Interviewer: The starting design is a nanobody, and its target is a GIY-YIG nuclease family protein from Eggerthellaceae, possibly just one domain of it.

Target: MDKSRRSQLKREALSFKPRMGVVRFLCKETGERFLVAAPNVEARVNRVRLQVETGTMRNKRFEELWRRCGEEGFEVSVAEELEYADGVEDYTDELDILLQICLERDGGAQRL

Starting design: EVQLVESGGGLVQAGGSLRLSCVASGISIKGLTLAWYRQPPGNERDWVATILPRGAVRADSVKGRFTVSRDNAKNTLYLQMNSLEPEDTATYYCWDYNNKIWGQGTLVTVSS

Computed backbone of the complex, before any changes:
């Protein structure tokens, strides 16, 4: 089975499309909101946990709050969901625009 | 000089349809990122939909009812509005992300 065939089979196994969109992290203690766009919302939340745990989180204010308040100190939700379109495999541009829109609507929120 | 001119607004009964047009001059819209916004009476501008070179995104409030599209040959951005509700009453504006230009707006009034 060649490399292209294997990749196709993996994509078909993922036909149960994960939720895609902009994730919102709200610190319950301070009211601060952090937004990030992701092609897989659940995977991005898992990655955020790992990034804080390993010290690789780039947003240092978020890292500080997460360490202080814990995950249970945050509300995690989807601010906007992005629908899949036929024939599109890369949603980077769409997700970037959707994130920009979400940040404009919530003037106090920052990028994660 | 780059200009965007909206048209197609008017008075329509709830449940009806309208198609708005935004004709660009001074630039080609091919490959640009363009959007529709709307401003209800007495309220701030709200995002409606954005078209990118290879896709589109819509606000949750208009999914299933509104469709954004472009016709490069006519240099025109469209907003097809179906199943209109009184809450859709607003002045509709087109926006060019690349040149940072708003159109002048076209009024849509939806009567109950």
């Amino acid at each position: 089975m060649d490399k292209s065939r294997r990749s196709q089979l993996k994509r078909e196994a993922l036909s149960f499309k994960p939720r895609m969109g902009v994730v919102r992290f709200l610190c319950k203690e301070t009211g601060e909101r952090f937004l990030v766009a992701a092609p897989n919302v659940e995977a991005r939340v898992n990655r955020v946990r790992l990034q804080v745990e390993t010290g690789t989180m780039r947003n240092k204010r978020f890292e500080e709050l997460w360490r202080r308040c814990g995950e249970e100190g945050f509300e995690v939700s989807v601010a906007e969901e992005l629908e899949y379109a036929d024939g599109v495999e890369d949603y980077t541009d769409e997700l970037d625009i959707l994130l920009q829109i979400c940040l404009e609507r919530d003037g106090g929120a920052q990028r994660l | 000089e780059v200009q965007l001119v909206e048209s197609g607004g008017g008075l329509v009964q709830a449940g009806g349809s309208l198609r708005l047009s935004c004709v660009a001059s001074g630039i080609s819209i091919k490959g640009l990122t363009l959007a529709w916004y709307r401003q209800p009476p007495g309220n701030e501008r709200d995002w409606v939909a954005t078209i990118l070179p290879r896709g589109a995104v819509r606000a949750d409030s208009v999914k299933g009812r509104f469709t954004v599209s472009r016709d490069n040959a006519k240099n025109t951005l469209y907003l097809q509005m179906n199943s209109l509700e009184p809450e859709d009453t607003a002045t509709y504006y087109c926006w060019d992300y690349n040149n940072k230009i708003w159109g002048q707006g076209t009024l849509v009034t939806v009567s109950s």

How do the two sit together?

Designer: The structures and binding effects are all computed, not measured, so they may be mistaken. Numbering runs sequentially along each chain, without an antibody scheme.

The nanobody lies against a target helix and a neighboring strand and loop. In CDR2, T50 meets target I97, L52 rests against D93, E94 and I97, and V57 against L82 and E94. Binder R54 and R58 form salt bridges with D93 and E83, respectively. From CDR3, Y97 touches the target's I97.

In the framework, W47 covers target L98 and I101, and Y37 hydrogen-bonds to E104. Binder K63 lies along E83 and bonds to the backbone of E81, while D60 sits near the like-charged target E80.

Interviewer: What does the substitution G55A do in CDR2?

Designer: It is predicted to impair binding. The glycine only grazes target E94, and with alanine there is no reliable model of the complex. Even a methyl group may crowd this spot or restrict the loop's backbone. The starting design remains the incumbent, the best so far.

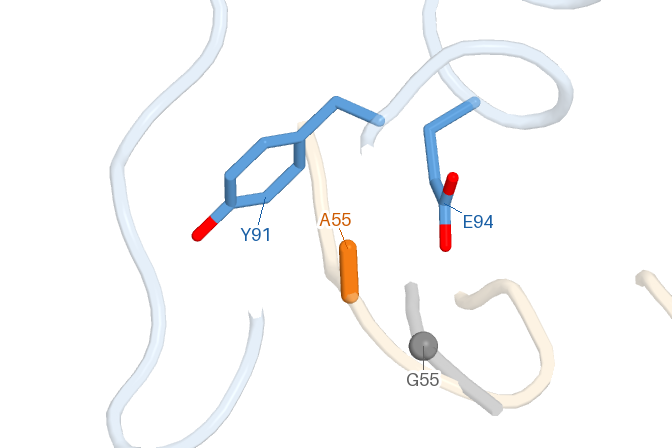
G55A near target Y91 and E94, with old side chains in gray, new ones in orange and target residues in blue. Here and below, any dashes link polar atoms that lie close in one sampled model; the text counts only contacts that most of the models share.

Interviewer: How about T50V, R54Y and R58L together in CDR2?

Designer: That variant comes out far behind in the prediction, with no dependable placement. It removes the arginines paired with target D93 and E83 and alters the threonine beside I97. Losing positive charge against an acidic surface is a plausible cause, but no single substitution can be blamed.

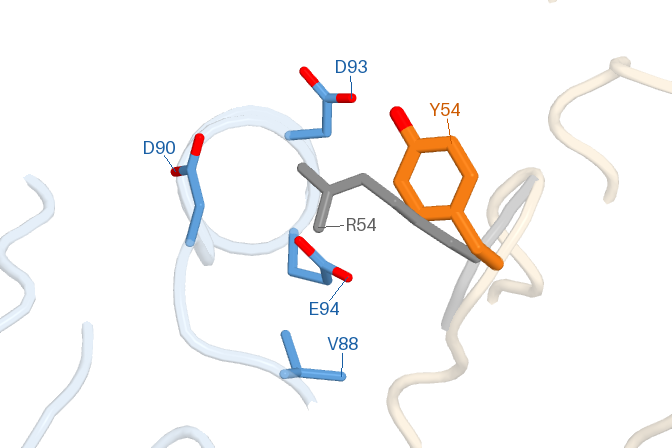
R54Y with target V88, D90, D93 and E94, the variant laid onto the earlier design's pose.

Interviewer: And L52Y?

Designer: It is predicted to be damaging. The leucine fits against target D93, E94 and I97, whereas the tyrosine variant cannot be placed with confidence. A large, rigid ring may suit that stretch of helix poorly.

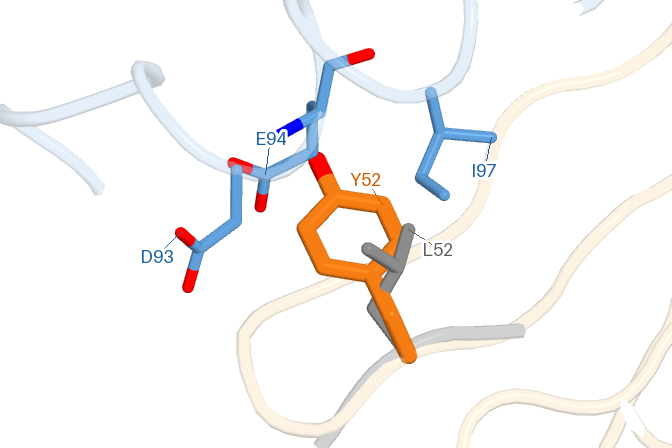
L52Y with target D93, E94 and I97, the variant laid onto the earlier design's pose.

Interviewer: What happens with G55Y?

Designer: It is predicted to impair binding severely. A bulky ring replaces the glycine at the edge of target E94, and no trustworthy pose emerges. As with alanine, I suspect limited room or a backbone shape that favors glycine.

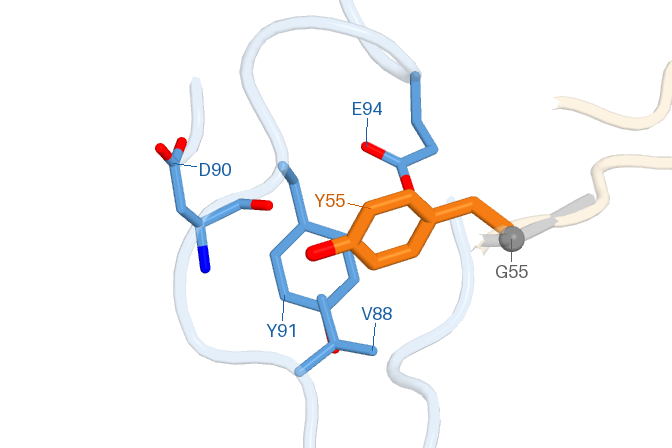
G55Y with target V88, D90, Y91 and E94, the variant laid onto the earlier design's pose.

Interviewer: What about L52I?

Designer: This substitution is predicted to improve binding greatly, and the variant becomes the incumbent. Isoleucine touches the same target residues, D93, E94 and I97, but binder V57 now also reaches I97 and L98. Branching closer to the backbone may settle this version of CDR2 against the helix's hydrophobic face.

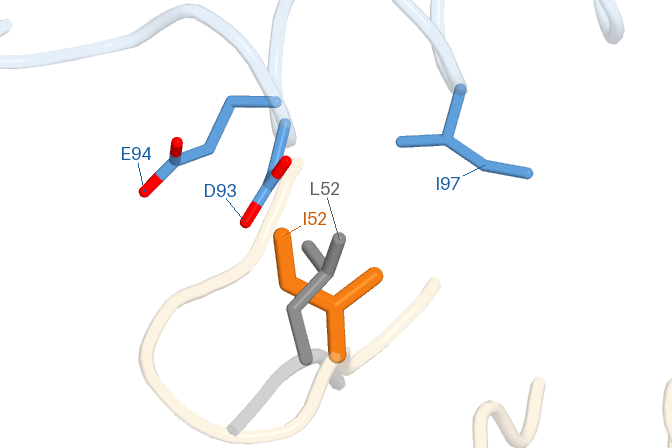
L52I with target D93, E94 and I97.

Interviewer: With I52 in place, how does Y97D in CDR3 fare?

Designer: It is predicted to be highly damaging. The tyrosine leans on target I97, while aspartate finds no lasting partner. Binder T50 picks up contact with I97, but I52 loses D93. A short, negative side chain probably offers little to a helix that is both hydrophobic and acidic.

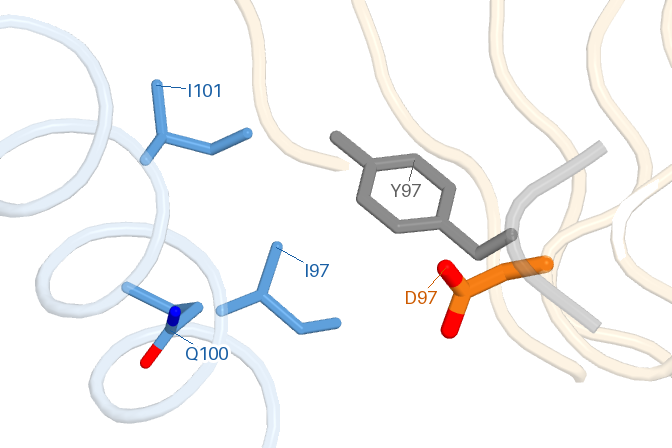
Y97D with target I97, Q100 and I101.

Interviewer: And R58M, back in CDR2?

Designer: It falls far behind the incumbent in the prediction, and its placement is uncertain. Methionine is long and flexible but uncharged, so it cannot reproduce arginine's salt bridge with target E83.

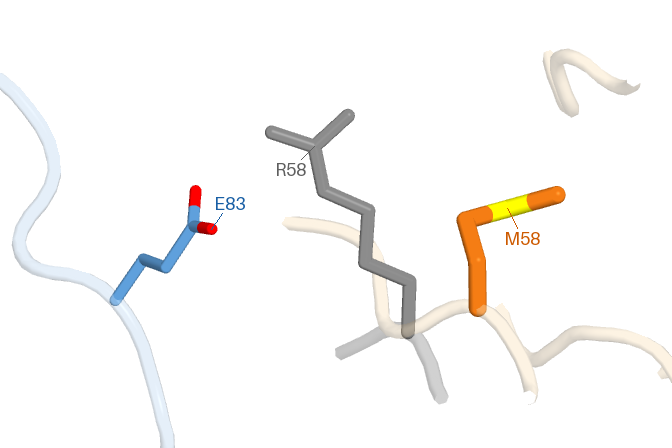
R58M with target E83.

Interviewer: What does G55N do?

Designer: It is predicted to impair binding sharply. Asparagine presses against target E94 and hydrogen-bonds to it, where glycine only brushes it. Binder D46 also gains a salt bridge with R105, and T50 meets I97. However, I52 loses target D93, and both V57 and Y97 lose I97. The new side chain seems to shift the fit, and the added polar contacts apparently don't repay the lost packing.

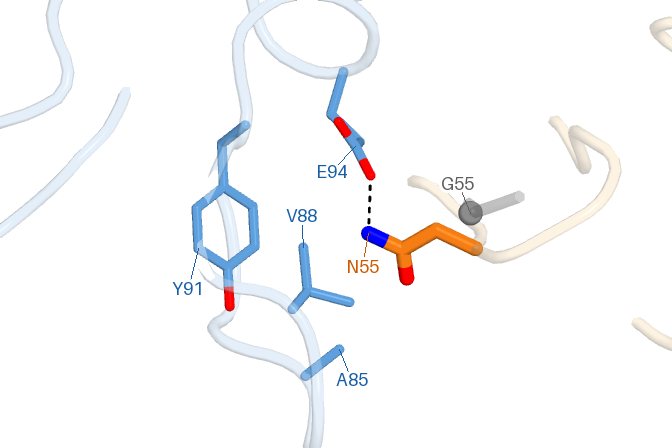
G55N with target A85, V88, Y91 and E94.

Interviewer: How does R58K compare?

Designer: Lysine is predicted to be very damaging, and it yields no convincing complex. It keeps the positive charge, so charge alone seems insufficient. Pairing with target E83 may depend on arginine's reach and its flat guanidinium group, which can offer several hydrogen bonds.

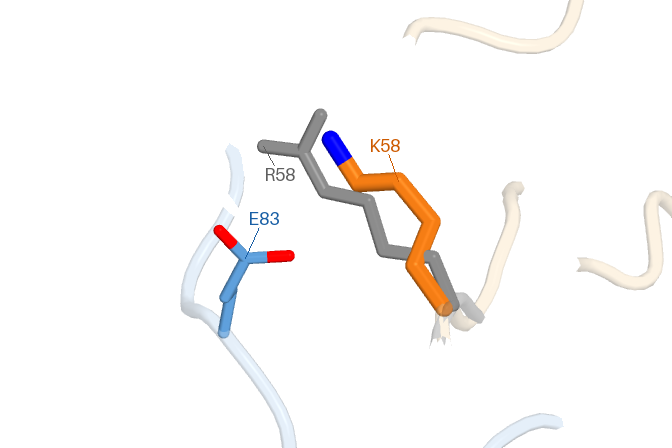
R58K with target E83, the variant laid onto the earlier design's pose.

Interviewer: And R58T?

Designer: It comes out far behind in the prediction, again without a credible pose. Threonine has neither the length nor the charge to replace the bridge to target E83. The incumbent keeps its arginine.

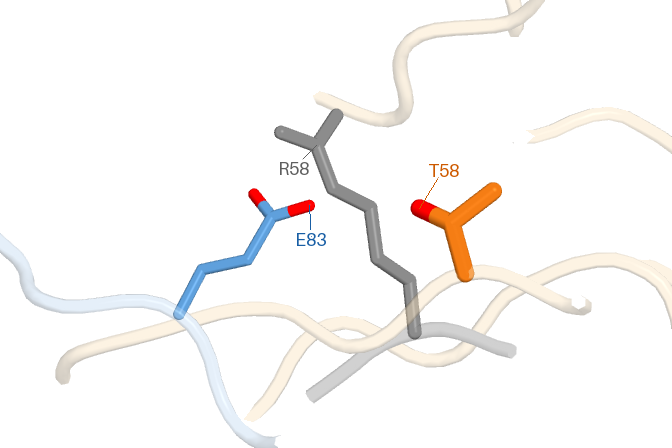
R58T with target E83.

Interviewer: What about its neighbor, with V57I?

Designer: That is predicted to be tolerated, leaving binding about the same. Isoleucine contacts target L82, E94, I97 and L98 just as valine does, though binder Y97 slips off I97. There appears to be room for a slightly larger aliphatic group, but with no clear gain, the incumbent keeps V57.

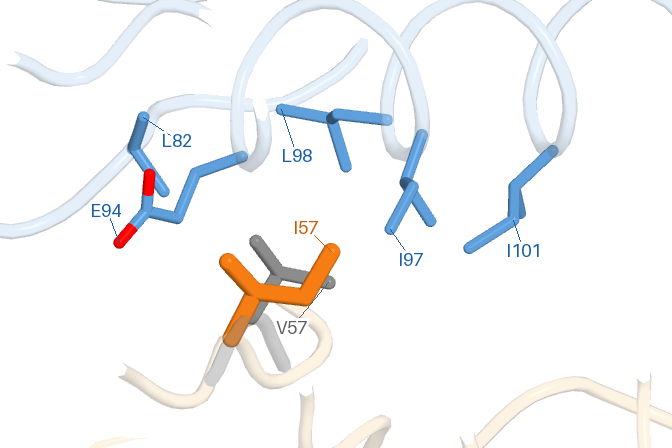
V57I with target L82, E94, I97, L98 and I101.

Interviewer: What comes of S28T and K30G in CDR1, combined with I52L?

Designer: Together they are predicted to impair binding. Neither CDR1 position holds a steady contact before or after. Leucine at binder position 52 retains target D93 and I97 but loses E94. That may matter, although the CDR1 substitutions could also act indirectly through loop shape.

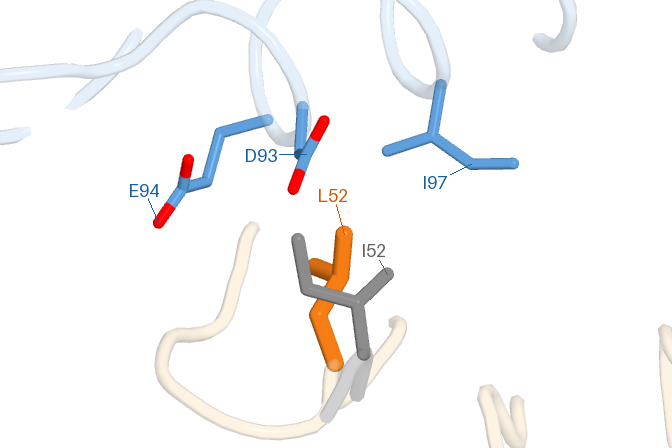
I52L with target D93, E94 and I97.

Interviewer: And I52H alone?

Designer: Histidine is predicted to be severely damaging. Isoleucine's fit against target D93, E94 and I97 gives way to an unresolved placement. Taken with the tyrosine variant, this suggests the position prefers an aliphatic side chain to a ring.

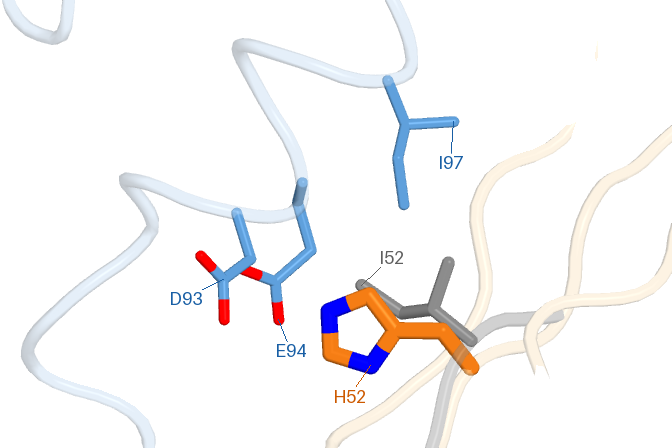
I52H with target D93, E94 and I97.

Interviewer: How do A56G and A59S in CDR2 fare alongside Y97F?

Designer: The variant ends up far behind in the prediction, with no reliable pose. In the incumbent, A56 and A59 only skim target E94 and E80, respectively, and Y97 rests on I97. Those contacts don't explain so large a drop, and the substitutions' effects can't be separated.

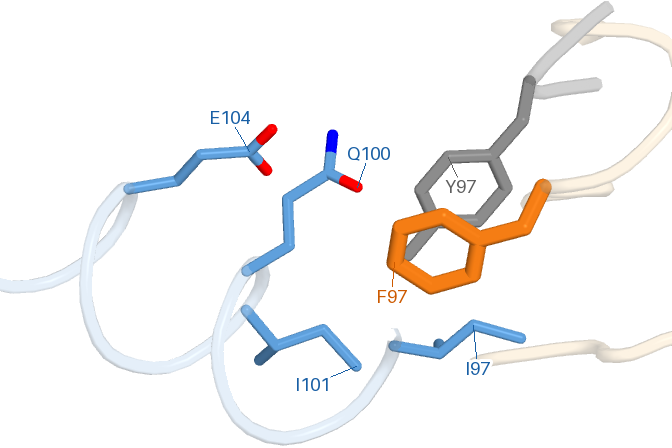
Y97F with target I97, Q100, I101 and E104.

Interviewer: What about R54D, A56I and A59P?

Designer: This set is predicted to impair binding heavily, and the complex cannot be modelled with confidence. In the incumbent, R54 and A56 have only marginal contact with target E94, and A59 with E80. Aspartate brings negative charge toward an acidic patch, isoleucine adds bulk and proline constrains the backbone. Any of these could contribute.

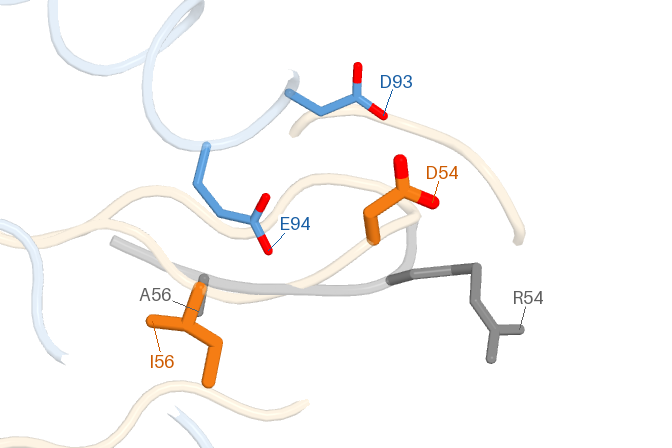
R54D and A56I with target D93 and E94, the variant laid onto the earlier design's pose.

Interviewer: What is the effect of Y97T?

Designer: It is predicted to be damaging, though less so than aspartate. Threonine gives up the tyrosine's contact with target I97 and gains no steady replacement. Once more, binder T50 meets I97 while I52 loses D93. A short side chain here probably cannot reach the helix.

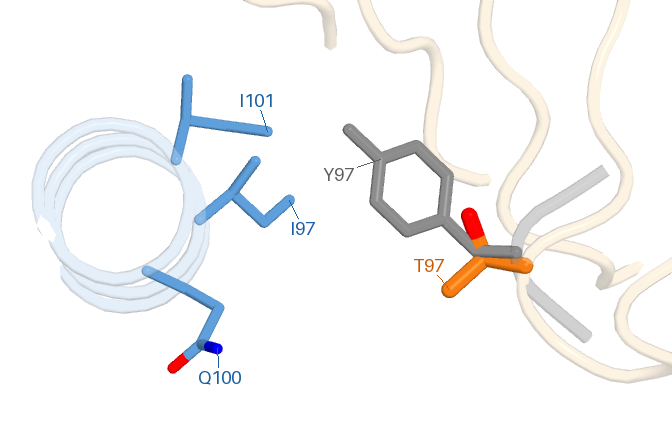
Y97T with target I97, Q100 and I101.

Interviewer: And A59D?

Designer: It comes out far behind in the prediction, without a dependable placement. The alanine just brushes target E80, which already has binder D60 nearby. Another carboxylate there would probably add repulsion.

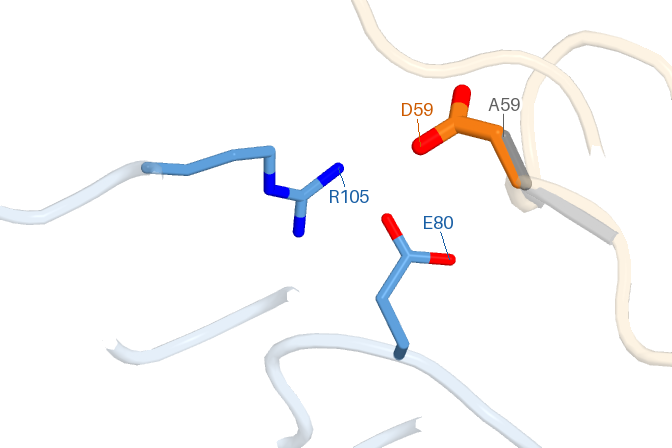
A59D with target E80 and R105, the variant laid onto the earlier design's pose.

Interviewer: How does a variant with T33I, V57L and Y97R do, with a substitution in each CDR?

Designer: It is predicted to be advantageous, and all three pass into the new incumbent. In CDR1, I33 lies against target I97, where threonine has no steady contact. L57 keeps E94, I97 and L98 but lets go of L82. R97 trades the tyrosine's contact with I97 for a hydrogen bond to Q100 and a salt bridge with E104.

One reading is that isoleucine takes over the hydrophobic contact while arginine reaches polar partners farther along the helix. The gain can only be credited to the group.

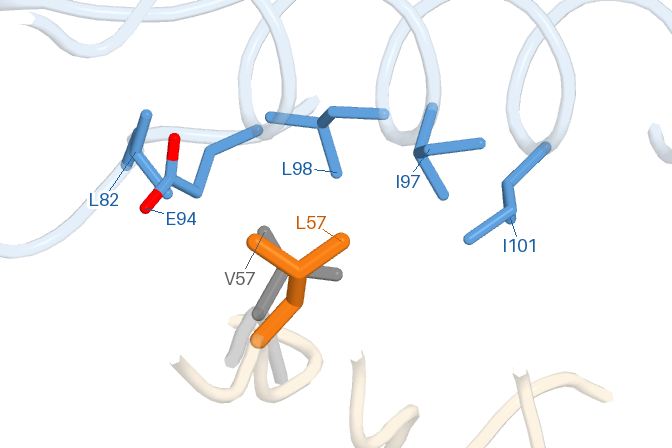
V57L with target L82, E94, I97, L98 and I101.

Interviewer: What does I52L do on this incumbent?

Designer: It is predicted to improve binding, and it is carried forward. Here isoleucine touches only target E94, while leucine reaches D93 as well. This reverses the preference seen in the starting design. With I33 and L57 now against target I97, the surrounding fit has changed, so the better isomer seems to depend on its neighbors.

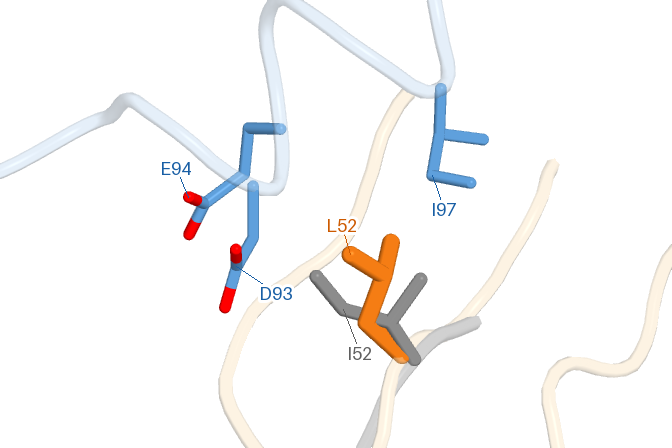
I52L with target D93, E94 and I97.

Interviewer: Which design is best overall?

Designer: That last variant, which comes out far ahead of the start in the prediction and has a confidently modelled interface. Its net substitutions are T33I, V57L and Y97R, with position 52 back at leucine.

Final design: EVQLVESGGGLVQAGGSLRLSCVASGISIKGLILAWYRQPPGNERDWVATILPRGALRADSVKGRFTVSRDNAKNTLYLQMNSLEPEDTATYYCWDRNNKIWGQGTLVTVSS

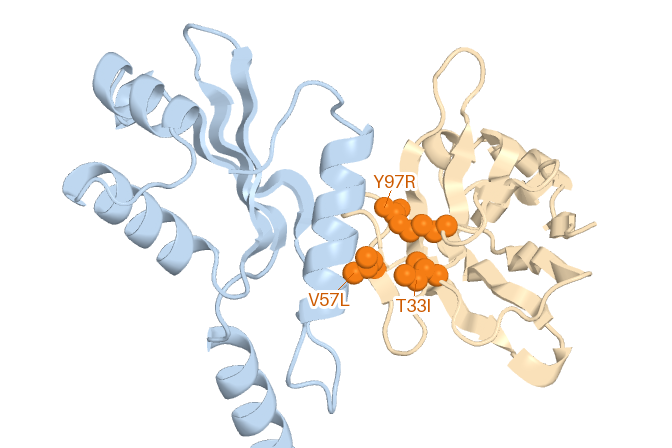
The whole final complex, with the target in pale blue, the binder in pale orange and side chains that differ from the start as orange spheres.

Interviewer: So what does this target want from a binder?

Designer: The predictions favor hydrophobic cover for the helix face formed by target I97, L98 and I101, supplied by binder I33, L57 and W47. Beside target D93 and E94, they favor leucine or isoleucine at binder position 52, chosen to suit the neighboring side chains.

Around that patch, they favor long, positive side chains facing the target's acids. Binder R58 pairs with E83, and even lysine is a poor stand-in. R97, as part of the final combination, engages Q100 and E104. In the framework, binder D60 and K63 hydrogen-bond to the target's backbone around E80 and E81, though neither is varied here.

The predictions argue against replacing binder G55 or R58, putting a ring at 52 or a short side chain at 97, and adding negative charge at 59, near target E80. They also warn against buying a new hydrogen bond at the expense of packing against target I97.